Researcher: A tyrosine on one strand of the Lj965 prophage protein, our target, has three CDR2 side chains of a nanobody gathered around it.

Target sequence: MDKLQLTDKQAHTLIHCLKNVLDTHSKTLSNGDRGKFTLESTRVENVPQYFQVDYMYDVDDIHINLMDLKTHHTLIRINLDTKFHNNSDGKVRGHRVEVFSVAEFEAKHDSFTHIKAYPFPYDGLNDTNDFLEAMQELLDYTNVHKQNRINIVIASDLDI

Starting nanobody: QLQLVETGGGLVKPGGSLRLSCVVSGFTSNDATMAWVRQAPGKELEWVSSIILDKGLIYYEDSVKGRFTISTDNAKNTLYLQMSSLKPEDTAVYYCARYPNDFFKEGEHHWGQGTQVTVSS

Here is the predicted structure of the unmutated complex.
Amino acid sequence: MDKLQLTDKQAHTLIHCLKNVLDTHSKTLSNGDRGKFTLESTRVENVPQYFQVDYMYDVDDIHINLMDLKTHHTLIRINLDTKFHNNSDGKVRGHRVEVFSVAEFEAKHDSFTHIKAYPFPYDGLNDTNDFLEAMQELLDYTNVHKQNRINIVIASDLDI
Amino acid sequence: QLQLVETGGGLVKPGGSLRLSCVVSGFTSNDATMAWVRQAPGKELEWVSSIILDKGLIYYEDSVKGRFTISTDNAKNTLYLQMSSLKPEDTAVYYCARYPNDFFKEGEHHWGQGTQVTVSS
């Protein structure tokens, strides 16, 4: 598509609106594992909206993504790796937050890239090297009420 | 290889109806969102309607609410758009799109070739 289906203001609203976990999610993670779970907006809105969190856990390679399922646009992503992100106006190295940006989409001219990278800390999101801490940071920042419905355990933390 | 083929477009008078079909061939799953997107002559792409397949959740653009109905037939791997009370401003090429609901497969978005809908006296 050659135009985004969200404005920055709409994306900001979607990032911060109150969300609940739609279905209970349980997973034990080993290196290289991935998972996902679905969120729904609270009943304070006229029409419920749905979101998906996708994640990957590996040593020095953690990714957690929040996507709007209506438009399939990424809203916000945490990357905890040693790589670079090429913004239209410069590079961001290492641990970074990537956020929906109309300006970045227009500057890239690739009809695809709609996120811009920022170093930590970002707007109250704190850096970490721990997957469970990173997940909690994202869920808190994006206003997700877990209510014991997200049960993720790291396999190496189990005494086996 | 996954392919999407739209059919059912044509010329219709204002107030008329059409049913668009999008046949999905190849290996697919219900872990996806499908959408109808249209482009009028000289205009940008405009999202029309979506369905989150495994949840059965449906969305419409405001100007088509109450006139258009999106649906699926899983047995036929087909997405439909039933269009009623058609207006000249609905004239466009209508595209079917499929987005995997998996961030790590974001390069696997698929689009059909489109079908022309013309609403004219």

Modeller: That is the target's Y50. Numbering runs sequentially along each chain, without an antibody scheme. Every structure and binding effect here is computed, not measured. Each trial mutates the template, meaning the best binder so far.

Researcher: The binder's I52 rests on target Y50, Y99 on H72, and F104 on R34, Y55 and M56. Does I52T/Y99G/F104S help, hurt or do neither?

Modeller: It hurts predicted binding badly, leaving no reliable pose. Shrinking three contacting side chains probably removes too much packing, though their effects can't be separated.

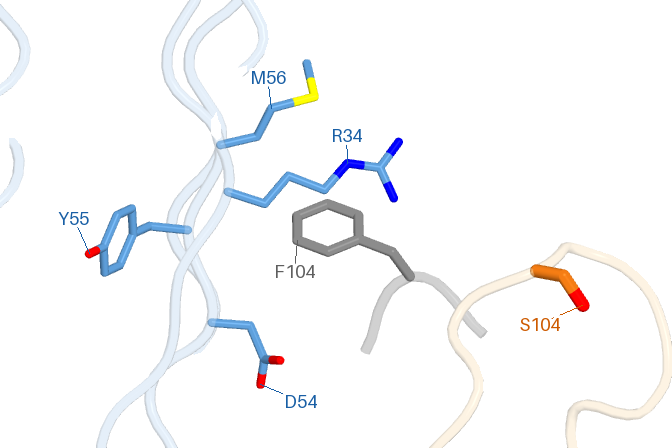
F104S, overlaid on the earlier pose, near target R34, D54, Y55 and M56, with the old side chain gray, the new orange and the target blue. Only one of the repeated predictions is pictured each time, with dashes for its possible hydrogen bonds; the text goes by what most predictions agree on, which may be fewer bonds.

Researcher: I58, in the binder's CDR2, has no lasting contact with the target. How does I58T look?

Modeller: Unremarkable, with predicted binding about the same, so the template stays. Threonine makes no lasting contact either, which may explain the tolerance, although binder E106 leaves target F112.

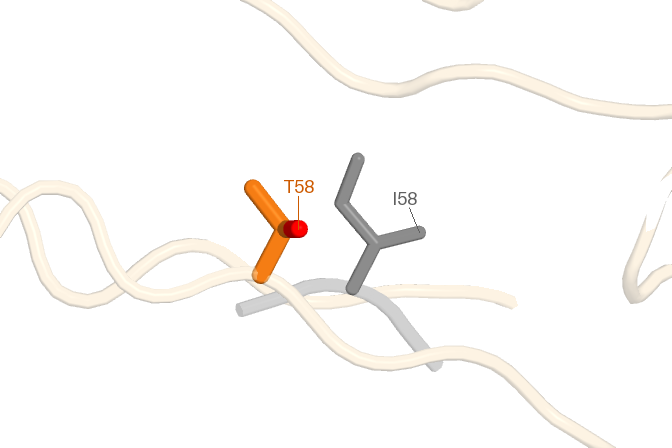
I58T, with no target residue near enough to draw.

Researcher: Binder S50 only grazes target K70. Is S50R a gain-of-affinity mutation?

Modeller: No, it lowers predicted affinity, and the pose becomes uncertain. A long, positive arginine may fit poorly beside that lysine.

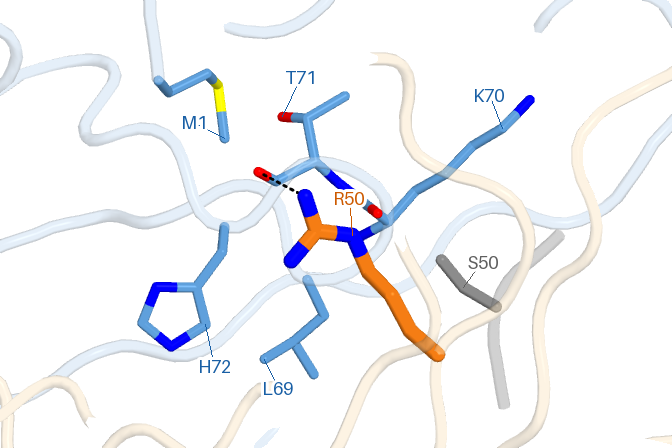
S50R with target M1, L69, K70, T71 and H72.

Researcher: D31 in CDR1 forms a salt bridge with target K36. Estimate whether D31S improves, impairs or maintains binding.

Modeller: It likely impairs it, according to the prediction. No dependable pose emerges, but neutral serine cannot keep the charge pair, which presumably helps hold this template in place.

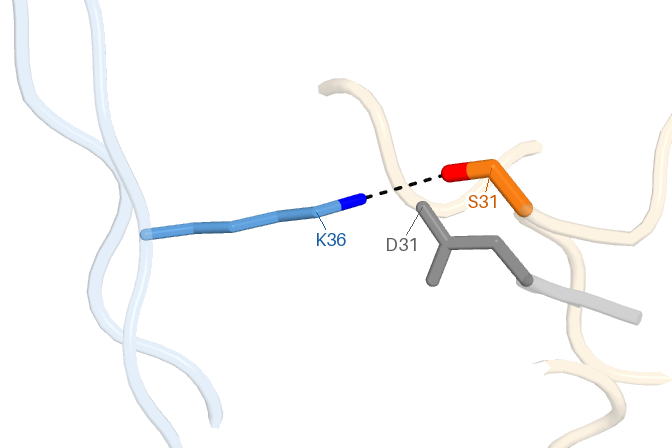
D31S with target K36.

Researcher: Y59 in CDR2 lies against target Y50 and K70. Is binding lower or higher after Y59P?

Modeller: Higher, as modelled, and this becomes the template. Proline keeps both contacts. Binder W47 and H109 gain packing on target V47 and H72 respectively, while binder T33 leaves H72 and K55 leaves target T38. A smaller nonpolar side chain may let the surfaces settle together better.

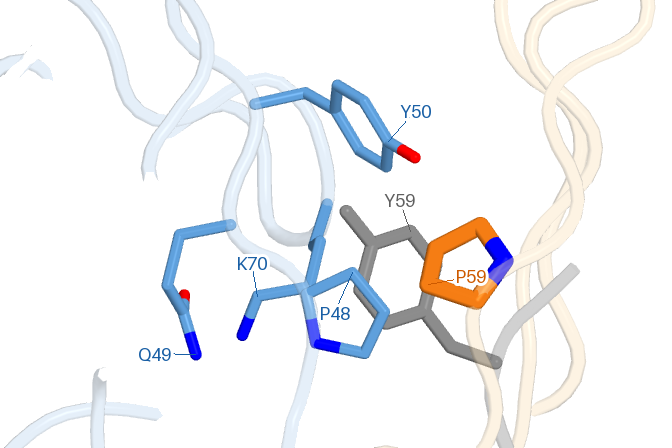
Y59P with target P48, Q49, Y50 and K70.

Researcher: Binder S50 now hydrogen-bonds to the backbone of target K70. In CDR3, Y99 hydrogen-bonds to target Q5 and touches T71 and H72, while D102 sits near the like-charged target D54. Would S50G/Y99D/D102P be a stronger or weaker candidate?

Modeller: Far weaker, the prediction suggests, with no trustworthy pose. Any relief of charge repulsion is probably outweighed by lost packing and hydrogen bonds, or by proline constraining the loop.

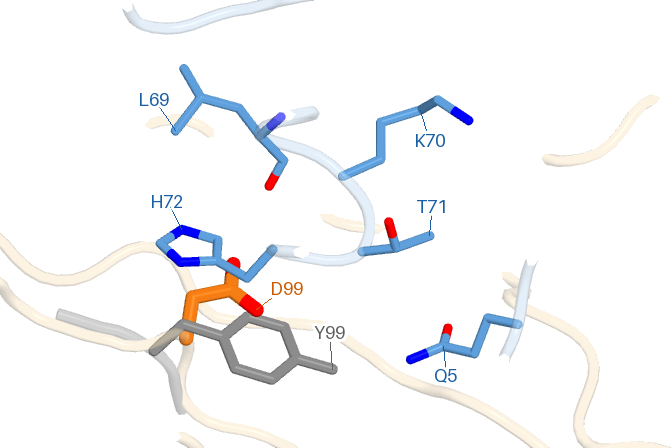
Y99D, overlaid on the earlier pose, with target Q5, K70, T71 and H72.

Researcher: Binder D31 still pairs with target K36, and P100 in CDR3 brushes target H72. How would you rate D31Y/P100Y?

Modeller: It hurts computed binding greatly, and the nanobody can't be placed reliably. Losing the charge fits the D31S result, and two added rings may also crowd the interface.

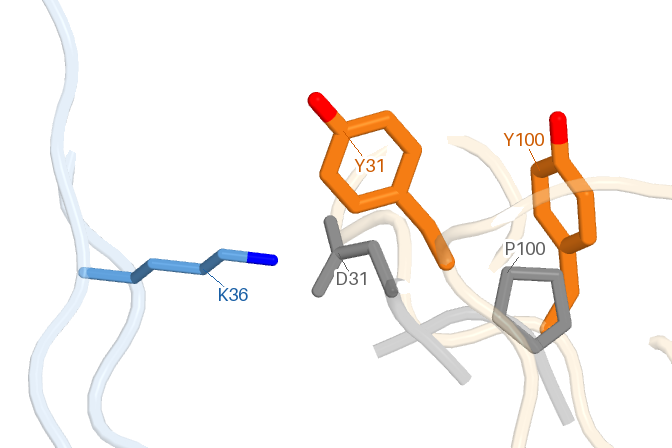
D31Y/P100Y with target K36.

Researcher: L57 in CDR2 leans on target Y50. Binder Y99 meets target Q5, T71 and H72, and F104 covers target R34, Y55 and M56. How does L57T/Y99F/F104Y look?

Modeller: Poor; predicted binding deteriorates sharply. The pose shifts, T57 hardly reaches Y50, F99 keeps only H72, and Y104 only R34. Binder P59 also leaves Y50. Several thinned contacts probably add up, conservative as the aromatic swaps appear.

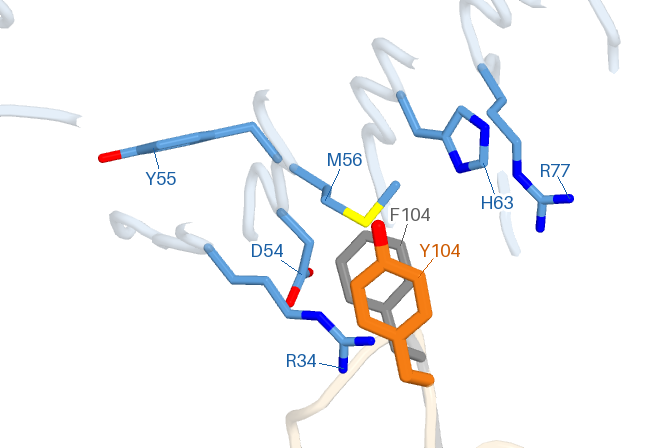
F104Y with target R34, D54, Y55, M56, H63 and R77.

Researcher: Binder A32, in CDR1, has no stable contact, K55 forms a salt bridge with target D23, and P59 touches target Y50 and K70. Does A32V/K55S/P59Y gain affinity?

Modeller: No, predicted affinity falls steeply. Neither V32 nor S55 engages the target. Y59 keeps both contacts and hydrogen-bonds to the backbone of target L69, but the packing gained by binder W47 and H109 disappears. Undoing Y59P and losing the salt bridge may both contribute.

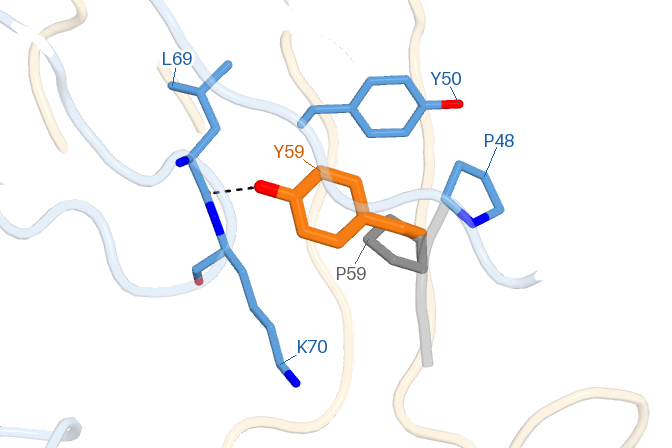
P59Y with target P48, Y50, L69 and K70.

Researcher: K105 in CDR3 has no consistent target partner. Would you expect K105D to improve, impair or maintain binding?

Modeller: It is predicted to impair it. D105 pairs with target R34, and binder D54 with target K36. However, binder D31 loses its bridge to K36, and W47 and I52 come off target V47 and Y50. The new salt bridges apparently don't repay those losses.

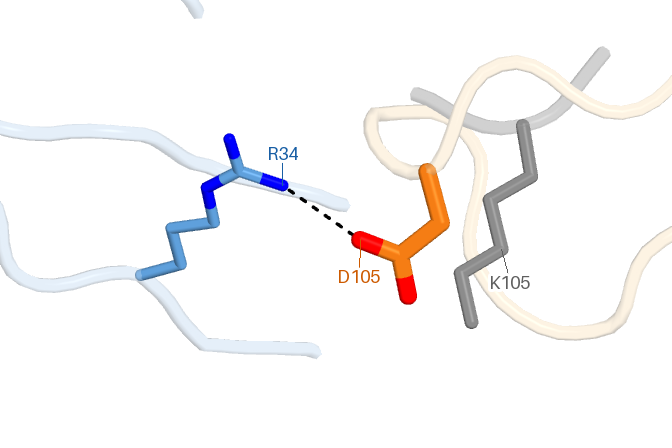
K105D with target R34.

Researcher: Binder L57 sits against target Y50. Is binding lower or higher after L57D?

Modeller: Much lower in the model. Aspartate only skims target P48 and Y50, and binder K55 loses its bridge to target D23. A short, charged side chain seems a poor substitute for leucine's hydrophobic surface.

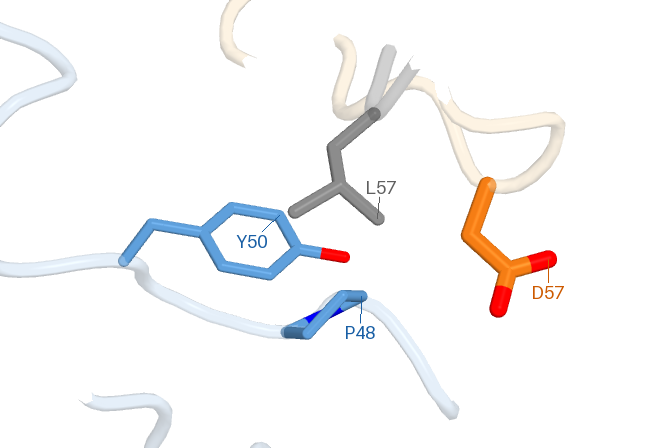
L57D with target P48 and Y50, the old binder overlaid on the new pose.

Researcher: Binder I58 still has no steady partner, while F104 lies across target R34, Y55 and M56. Would I58T/F104L be a stronger or weaker candidate?

Modeller: Stronger, by prediction, and both mutations join the template. L104 touches just M56. Binder D102 and E44 gain salt bridges to target R34 and K3, though F103 loses its backbone hydrogen bond to target D54. Since I58T alone was neutral on the earlier template, leucine is the likelier cause, perhaps by letting CDR3 resettle.

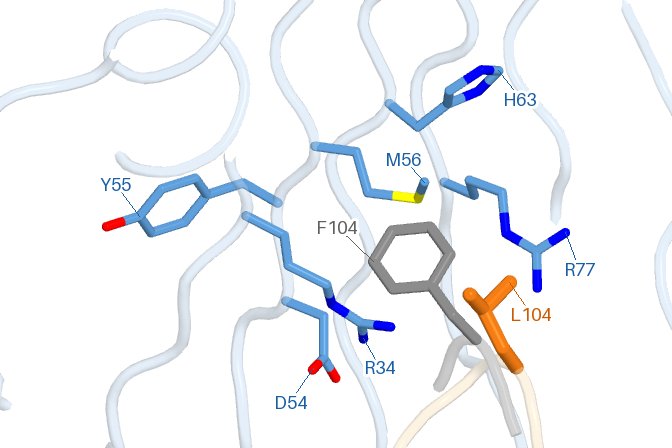
F104L with target R34, D54, Y55, M56, H63 and R77.

Researcher: Binder P100 lightly touches target M67 and H72, and F103 nestles against target D54, M56, N65 and R77. Rate P100T/F103N: helps, hurts or neutral?

Modeller: It hurts predicted binding severely, with no convincing pose. Replacing a well-packed ring with a small polar amide is the likelier culprit, though neither mutation is isolated.

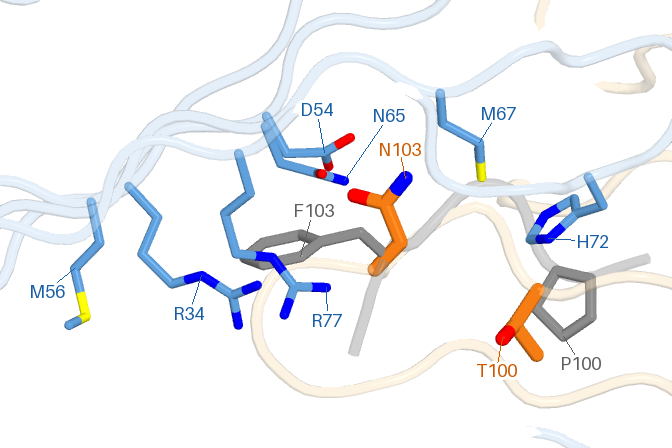
P100T/F103N with target R34, D54, M56, N65, M67, H72 and R77.

Researcher: Binder P59 now rests on target Y50, P100 grazes target M67 and H72, and L104 touches target M56. How does P59I/P100T/L104D look?

Modeller: Promising: predicted binding improves, and it becomes the template. In a shifted pose, I59 contacts target L22 and Y50, T100 has no steady partner, and D104 forms a salt bridge with target K83. Binder D31 trades its bridge to K36 for a backbone hydrogen bond. The added packing and new charge pair are plausible reasons, but neither is isolated. Tolerance of T100 here also points to F103N in the previous trial.

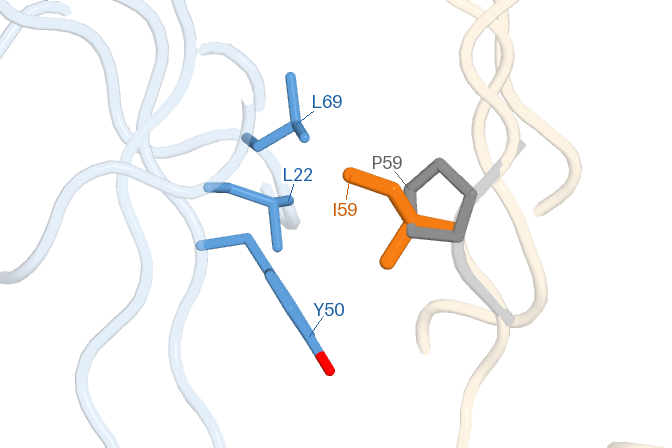
P59I with target L22, Y50 and L69, the old binder overlaid on the new pose.

Researcher: Binder F103 now contacts target R34, D54, Y55, M56 and H63. H109, also in CDR3, packs against and hydrogen-bonds to target H72. Is F103I/H109L a gain in affinity?

Modeller: No, it reduces predicted affinity. I103 keeps only M56 and H63, and L109 touches H72 without the hydrogen bond. Either loss could be responsible.

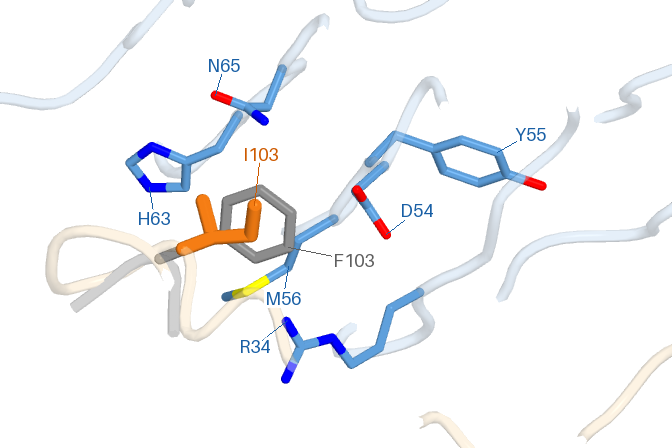
F103I with target R34, D54, Y55, M56, H63 and N65.

Researcher: Which design is best overall?

Modeller: The template carrying I58T/Y59I/P100T/F104D relative to the start. Its predicted binding is far better, and its interface is modelled confidently.

Final sequence: QLQLVETGGGLVKPGGSLRLSCVVSGFTSNDATMAWVRQAPGKELEWVSSIILDKGLTIYEDSVKGRFTISTDNAKNTLYLQMSSLKPEDTAVYYCARYTNDFDKEGEHHWGQGTQVTVSS

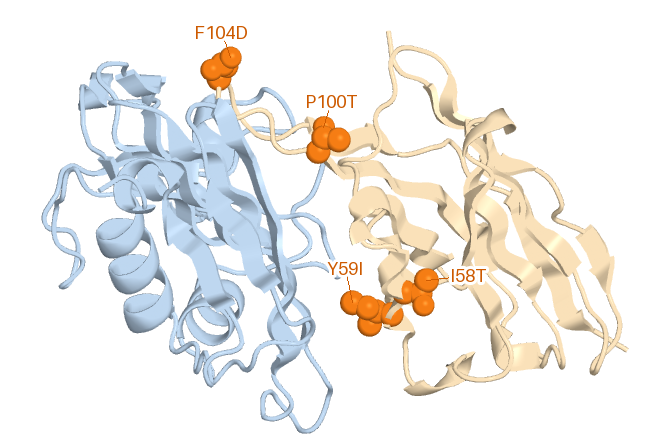
The final complex, with the target pale blue, the binder pale orange and side chains differing from the start as orange spheres.

Researcher: What does this target want from a binder?

Modeller: In CDR2, the predictions favor nonpolar side chains: leucine at 57, which ends up against target D23 and T38, and isoleucine or proline rather than tyrosine at 59, against target Y50. Nearby, they favor keeping binder K55 opposite target D23, and binder D31 and D54 by target K36.

In CDR3, they favor aromatic Y99 against target M67 and H72, aromatic F103 on the patch around target M56, and H109 bonded to H72, although that evidence comes from combined mutations. Binder position 104 needs no ring: leucine or aspartate can serve, each with a different partner.

They argue against arginine at binder position 50, short polar residues at 57, shrinking 99 or 103, and adding salt bridges at the expense of existing contacts, as K105D does.